Engineer: The target is a pyridoxamine 5'-phosphate oxidase N-terminal domain-containing protein from Bacillales, possibly just one domain of it: MSEVVTQLSDSLYSLLQSETYVLLNTVDQESGGPTSSAISWVYAVDPSKLRLALDHRSRLVGNLKANPRATVTVFGQDTIYAINGRASVVQDPLDGVPFNMCCFDIQIDAVRNALFYGAQLVSPPEYAKVYDQRAADMLDRQVFEAMKKA

The starting design is a minibinder of 65 residues: GEEYKKYDQKDLIENKVILFRIVYEAKEKGIKKSIDEIIDEFVAEAGDNVVLTRSELEESIRKMQ

Folding the sequences together gives this model.
């Protein structure tokens, strides 16, 4: 018995209610191979749906439009989650931000523990913004507000 | 087209944060800057990492002002 989990647990849902750096894995439209990129403009709309925003010139936008299959890899408190789903455009361009961005939903079709049995994360990765922290936080706030209204 | 060249998300984020900070700080301090002045400061700071086009910079600045 290995039932496919299609909804975020309460803890994972809560983690994705605030800015969290995740990996977005997409299929590269040029090579056909997997890609991995860190993003932070992502949150869970509800337990079965993620929302994210990307600059319109990002390779990730082209990849998702060409192949909607994606994985969002999340480093939780003591494990790693792989959230599989299919992307669709919610708003392009995203209103309410000063940059040209594309907003996607990812409809979750699987949530998996990506860490093998017998292992635990001891210290999940931490990130620091190396630019002006205040300006970066203010831009983040505008982007998240725009996504929530999309 | 060349104007729709795709970039890594990290390079696009850096450009956005720098531009946003320049405009935000000017507004917070009550300093009026022209679009040209803002772009000059952005290019000086971003250096070789400029990936936003002048047209994109102008459009974003107008939206922020």
């Amino acid at each position: 018995m290995s039932e496919v989990v299609t909804q975020l647990s309460d803890s994972l849902y809560s983690l994705l209610q605030s800015e969290t750096y995740v990996l977005l894995n997409t299929v590269d439209q040029e090579s056909g191979g997997p890609t991995s990129s860190a993003i932070s403009w992502v949150y869970a709309v509800d337990p079965s749906k993620l929302r994210l925003a990307l600059d319109h010139r990002s390779r990730l936008v082209g990849n998702l439009k060409a192949n909607p299959r994606a994985t969002v890899t999340v480093f939780g408190q003591d494990t790693i989650y792989a959230i599989n789903g299919r992307a669709s455009v919610v708003q392009d361009p995203l209103d309410g931000v000063p940059f040209n961005m594309c907003c996607f939903d990812i409809q979750i079709d699987a949530v998996r523990n990506a860490l093998f049995y017998g292992a635990q994360l001891v210290s999940p990765p931490e990130y620091a913004k190396v630019y002006d922290q205040r300006a970066a936080d203010m831009l983040d706030r505008q982007v998240f507000e725009a996504m929530k209204k999309a | 087209g060349e104007e729709y060249k795709k970039y890594d998300q990290k390079d696009l984020i850096e450009n956005k944060v720098i531009l946003f900070r320049i405009v935000y700080e000017a507004k917070e301090k009550g300093i009026k800057k022209s679009i040209d002045e803002i772009i000059d400061e952005f290019v000086a700071e971003a250096g070789d990492n400029v990936v936003l086009t002048r047209s994109e910079l102008e459009e974003s600045i107008r939206k922020m002002q």

Where does it sit?

Analyst: The site includes the target's W41, a largely polar stretch from D55 to R59, a loop carrying P98 and F99, and Y131 and D132 leading into a helix with R134, A135, M138 and L139. The binder's helix 1 lies across these, its N-terminal loop pairs with the backbone of target R57 and R59, and its helix 3 reaches target R57, P98 and F99. All structures and binding effects here are computed rather than measured, so they may be mistaken.

Engineer: With the starting design as the template, what does F20H in the binder's helix 1 do?

Analyst: Predicted affinity decreases. F20 rests against target P98, A135, M138, L139 and Q142. Histidine keeps M138 and L139 and hydrogen bonds to Q142, but loses the other two. A smaller, polar ring probably suits this mostly nonpolar patch less well.

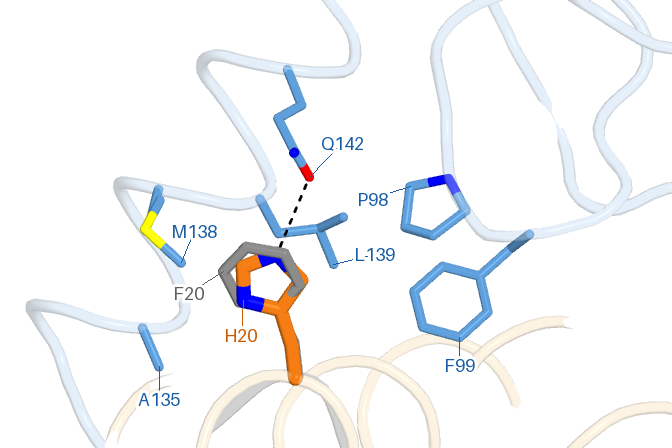
F20H near target P98, M138, L139 and Q142, with the old side chain gray, the new one orange and target residues blue. Each close-up shows one of several predicted models, with close polar atoms joined by dashes; the text follows the consensus of the predictions, so the two can differ.

Engineer: And Q9N/F20A, both in helix 1?

Analyst: That design scores below the template. Q9 touches target L54 and hydrogen bonds to S58, whereas the shorter asparagine only grazes A38 and I39. Alanine at 20 scarcely reaches target A135. Binder Y24 gains a hydrogen bond to target Q142, but either shortening could outweigh it.

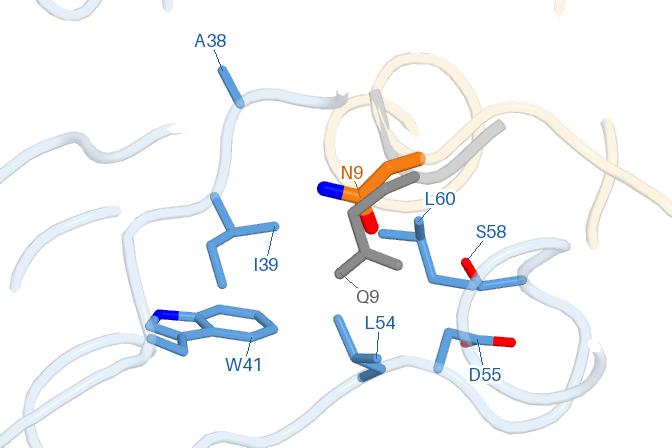
Q9N among target A38, I39, L54 and S58.

Engineer: What about K63Y in helix 3?

Analyst: Computed binding is essentially unchanged. Lysine touches target P98; tyrosine adds G96 and V97, with a hydrogen bond to the G96 backbone. Binder K16 and M64 lose contact with target W41 and F99 respectively, perhaps offsetting that gain. The edit is not kept.

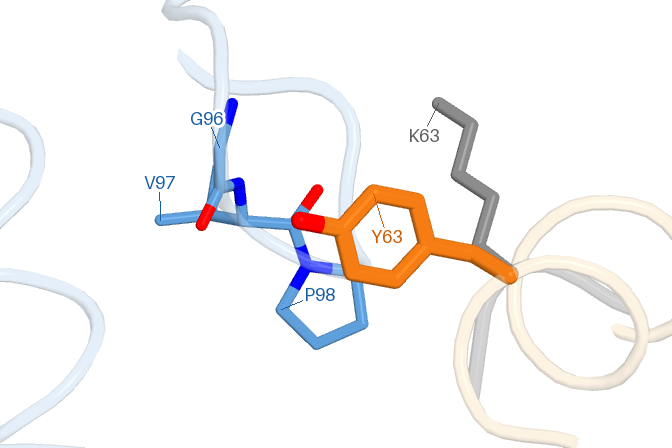
K63Y beside target G96, V97 and P98.

Engineer: How does R21E in helix 1 fare?

Analyst: Predicted affinity is far lower. R21 lies against target D132 and A135, so glutamate might be repelled by the aspartate. That is only an inference, as this design cannot be placed reliably on the target.

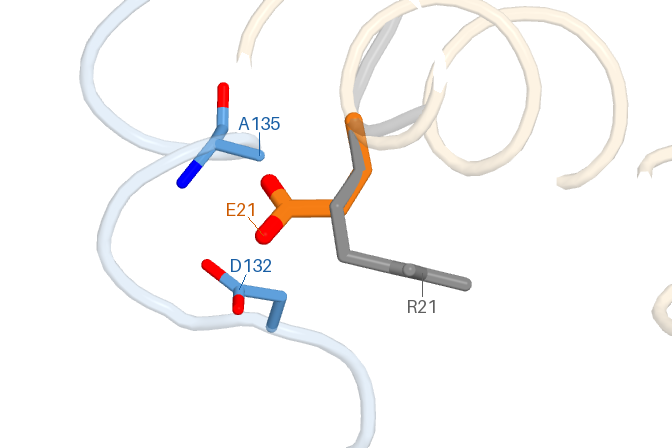
R21E laid onto the earlier design's pose, beside target D132 and A135.

Engineer: And R21I/E56D, which also changes helix 3?

Analyst: It is inferior by the score. Isoleucine removes the positive charge near target D132, and aspartate shortens the side chain that forms a salt bridge with target R57. The binding pose is uncertain, so contacts cannot tell us which matters.

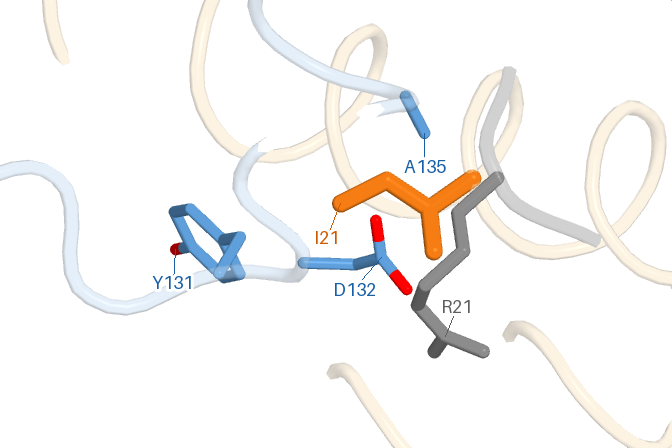
R21I near target Y131, D132 and A135.

Engineer: What happens with F20V/E56W?

Analyst: Computed binding goes down. Valine reaches only target F99 and A135, much less surface than phenylalanine covers. Tryptophan still leans on target R57 but cannot form the salt bridge. Both losses may contribute.

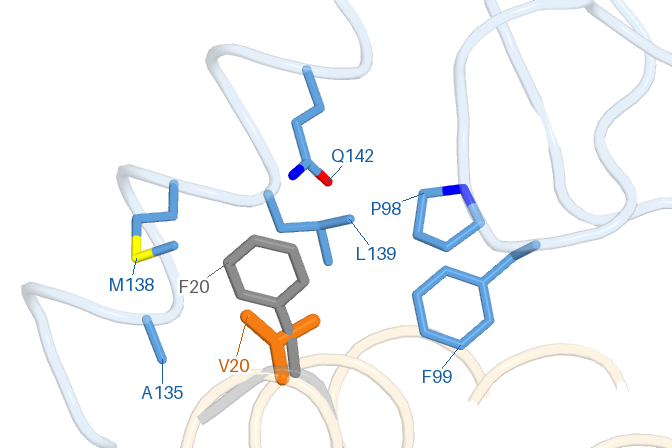
F20V with target F99, A135, M138 and L139.

Engineer: What about E14H/V17A in helix 1?

Analyst: Predicted affinity is lower. E14 touches target Y131, while histidine finds no lasting partner. Alanine at 17 keeps target Y131 but loses A136. The pair seems to thin the packing on this side of the site.

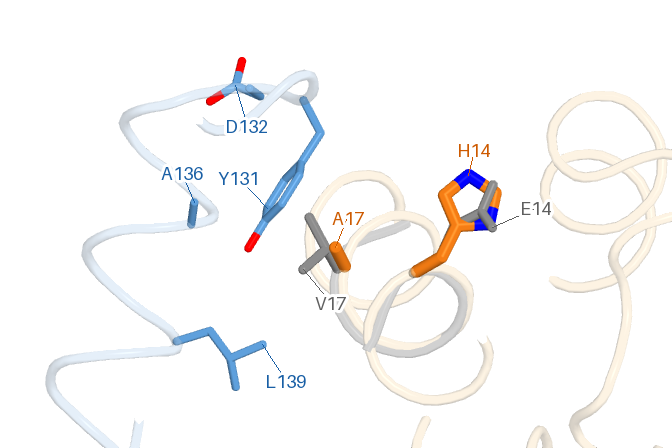
E14H and V17A near target Y131 and A136.

Engineer: And Y4E/K16Y, in the N-terminal loop and helix 1?

Analyst: This design scores far above the template and replaces it. K16 lies against target W41, D55 and F99, forming a salt bridge with D55. Tyrosine keeps all three neighbours, hydrogen bonds to D55 and also reaches M101 and L139. Its ring plausibly fills nonpolar space while its hydroxyl satisfies the aspartate. Position 4 only brushes target R57 before and after, but the two edits are not tested separately.

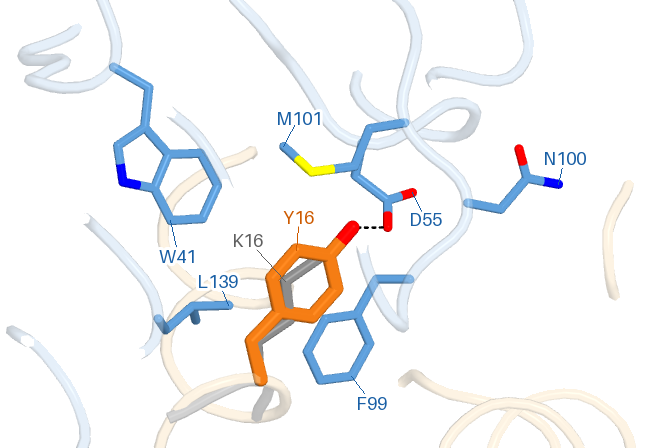
K16Y among target W41, D55, F99, M101 and L139.

Engineer: From that template, what does Y16F/F20E do?

Analyst: Predicted affinity decreases sharply, and no dependable pose emerges. Phenylalanine at 16 lacks the hydroxyl for bonding to target D55, and glutamate at 20 would bring a charge to the patch around target M138 and L139. Either could be costly.

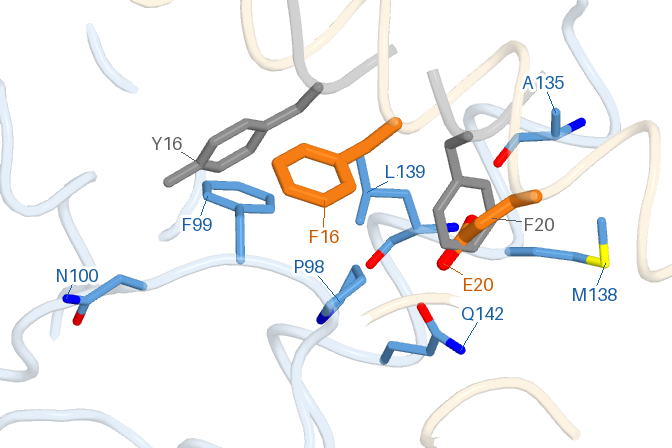
Y16F and F20E near target P98, F99, M138 and L139.

Engineer: How about E45N in helix 2?

Analyst: It scores below the template. There, E45 hydrogen bonds to target Y131, whereas asparagine makes no consistent contact. The shorter, neutral side chain is probably less able to reach and hold the tyrosine.

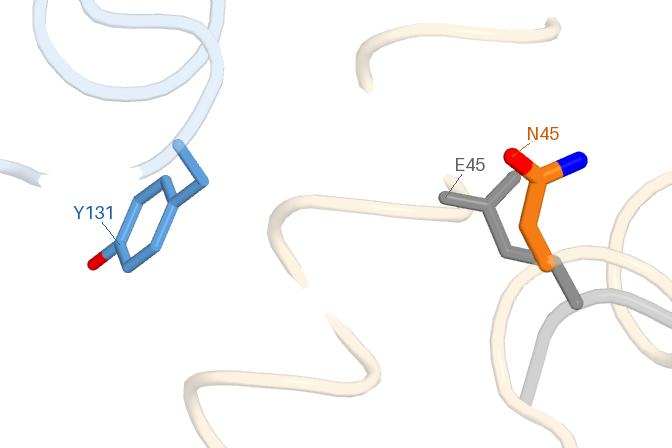
E45N beside target Y131.

Engineer: What comes of L12F/V51I, in helix 1 and the loop before helix 3?

Analyst: Computed binding goes up, and both edits enter the template. L12 touches target D55 and S58; phenylalanine also reaches R57, whose flat charged group can suit an aromatic ring. Position 51 keeps its backbone hydrogen bond to target R57, and binder K5 gains one. Together the edits may improve the fit around that arginine.

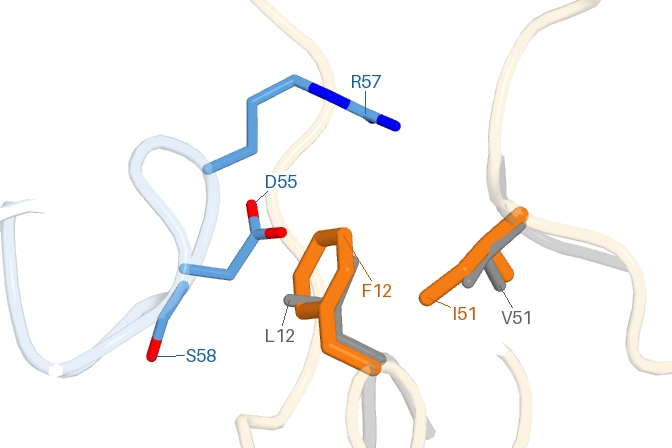
L12F and V51I with target D55, R57 and S58.

Engineer: And F20I?

Analyst: Predicted affinity is lower. Isoleucine keeps target A135 and L139 and picks up F99, but gives up P98, M138 and Q142. Being nonpolar is apparently not enough without the ring's reach.

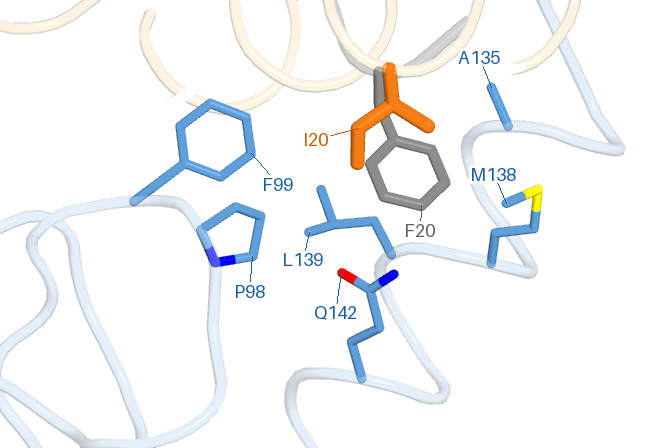
F20I among target P98, F99, A135 and L139.

Engineer: What does L19E/I51M do?

Analyst: The design is far inferior by the score. L19, in helix 1, rests on target F99, which glutamate hardly contacts. Methionine preserves the backbone bond to target R57, but binder K5 and Q9 lose their hydrogen bonds to target R57 and S58. Both a charge beside a nonpolar ring and a disturbed bonding network are plausible causes.

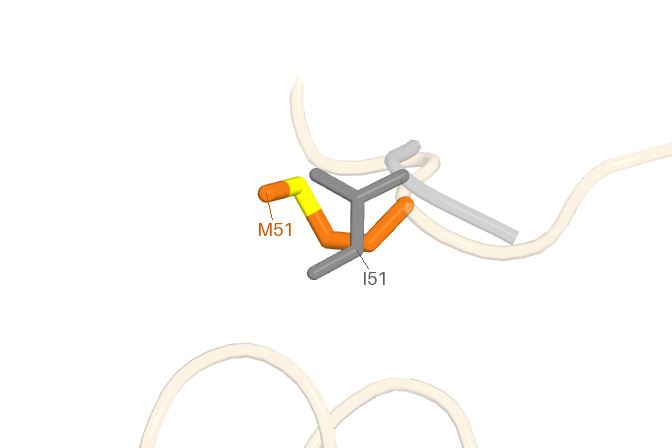
I51M, with no target residue near enough to be drawn.

Engineer: How does V17L fare?

Analyst: Predicted affinity increases, making this the template. Leucine touches the same target residues as valine, Y131 and A136. The gains are nearby: binder I18 and R21 now press against target Y131, and R21 hydrogen bonds to it. The longer side chain may help that tyrosine settle against helix 1.

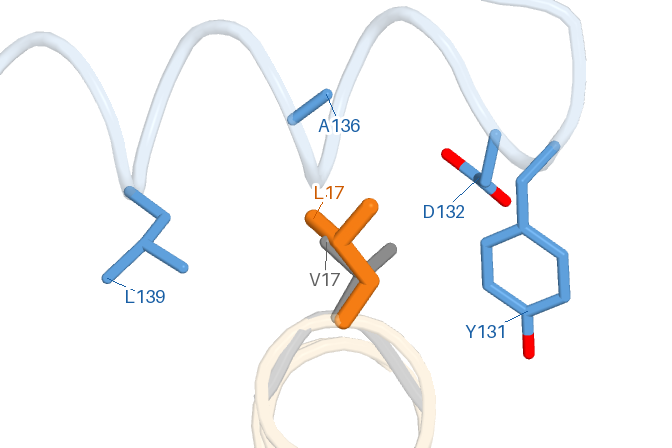
V17L near target Y131, D132, A136 and L139.

Engineer: And Y16R/K63Q?

Analyst: Computed binding goes down steeply. Arginine forms a salt bridge with target D55 and keeps F99, but loses tyrosine's contacts with W41 and M101. Binder L19 and F20 also shed packing, while position 63 still touches target P98. This suggests that a charge pair cannot replace the ring, though K63Q may contribute.

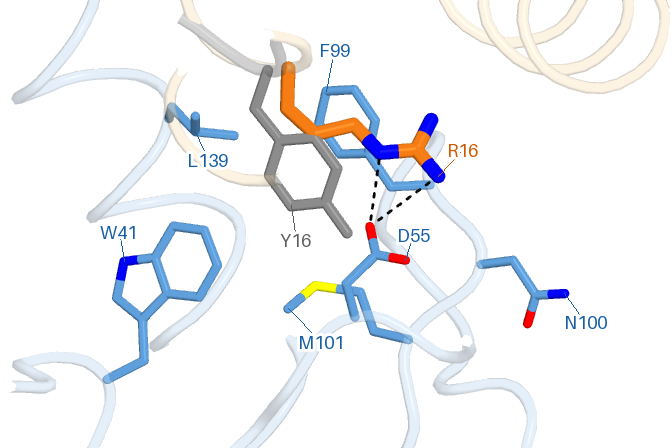
Y16R among target W41, D55, F99 and M101.

Engineer: What about F20M/K63R?

Analyst: That pair scores below the template. Methionine holds target M138 and L139 and adds F99, but loses P98, A135 and Q142. Binder R21 also lets go of target Y131 and A135. Arginine at 63 adds a hydrogen bond to the backbone of target V97, apparently too little to compensate.

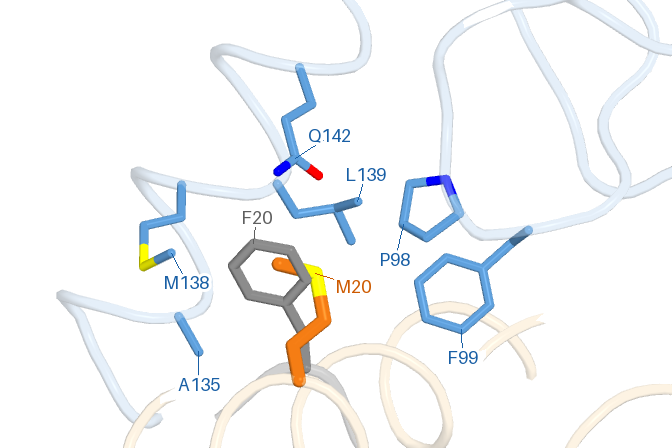
F20M with target P98, F99, M138 and L139.

Engineer: What happens with D8Y in the N-terminal loop?

Analyst: Predicted affinity decreases. Aspartate forms a salt bridge with target R59, whereas tyrosine merely lies against it, and binder Q9 loses packing with target S58 and L60. Opposite charge seems more useful here than added surface.

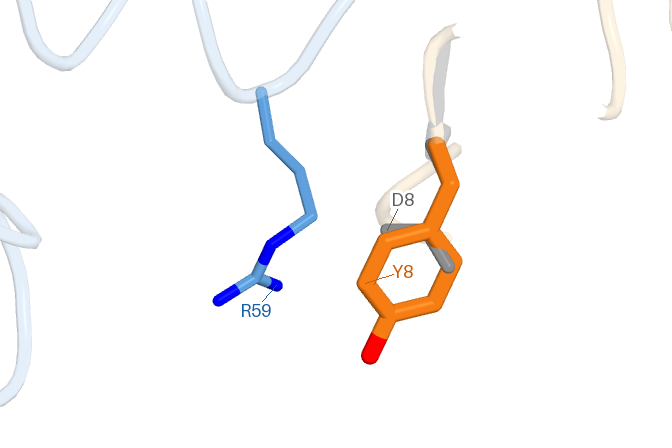
D8Y beside target R59.

Engineer: And Q9K/E28F, at opposite ends of helix 1?

Analyst: Predicted affinity is much lower. Q9 fits among target L54, S58 and L60, hydrogen bonding to S58 and the D55 backbone, while E28 pairs with target R134. Lysine cannot accept hydrogen bonds as glutamine can, and phenylalanine cannot form a salt bridge. Without a trustworthy pose, these explanations are tentative.

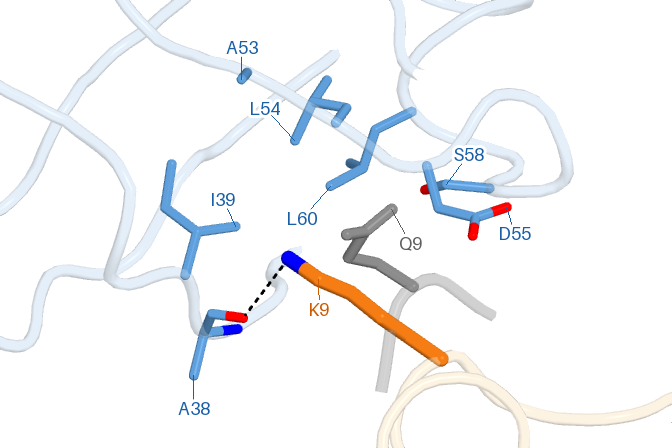
Q9K among target L54, D55, S58 and L60.

Engineer: How about F20L?

Analyst: It is inferior by the score. Leucine retains target A135, M138 and L139 but misses P98 and Q142, and binder Y24 loses its hydrogen bond to target R134. Leucine probably cannot span the gap between the target's loop and helix as phenylalanine does.

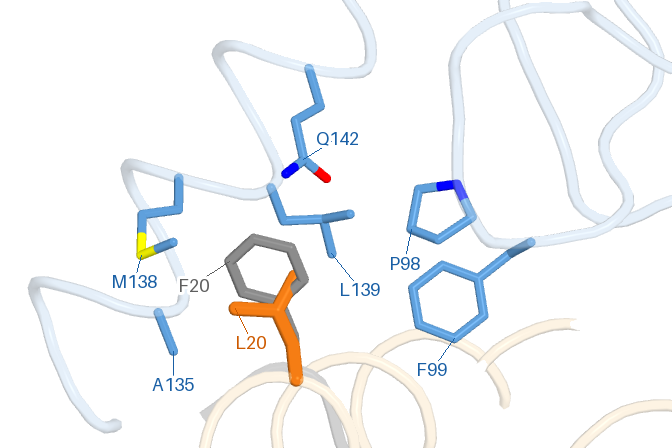
F20L near target P98, A135, M138, L139 and Q142.

Engineer: Which design is best overall?

Analyst: The one carrying Y4E/L12F/K16Y/V17L/V51I. It scores far above the start, and its interface is predicted with confidence: GEEEKKYDQKDFIENYLILFRIVYEAKEKGIKKSIDEIIDEFVAEAGDNVILTRSELEESIRKMQ

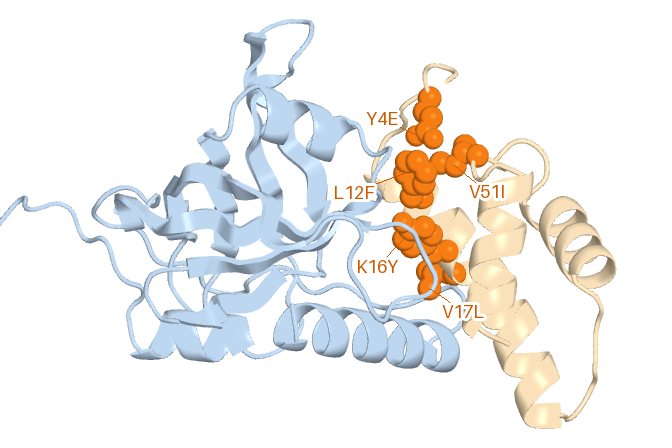
The whole final complex, with the target pale blue, the binder pale orange and side chains that differ from the start as orange spheres.

Engineer: So what does this target want from a binder?

Analyst: The predictions favor large aromatic and nonpolar side chains along helix 1. Phenylalanine at 20 links target P98 to the helix bearing M138, and every design replacing it has lower predicted affinity. Tyrosine at 16 combines packing against target W41, F99 and M101 with a hydrogen bond to D55. Leucine is preferred to valine at 17, beside target Y131. Binder F12 and L19 cover target R57 and F99, although the evidence for 12, 16 and 19 comes only from paired edits.

Around that core, they favor matched polar partners: binder D8 for target R59, E45 for target Y131, and R21 near target Y131 and D132. The best design also keeps Q9 bonded to target S58, acids at 28 and 56 for target R134 and R57, and backbone bonds from its loops to target R57, though none of these is tested alone.

They argue against shrinking the core side chains, placing negative charge at 21 and probably at 19 or 20, and trading the outer salt bridges for aromatic bulk. Extra contacts at one position, as with tyrosine at 63, need not raise predicted affinity.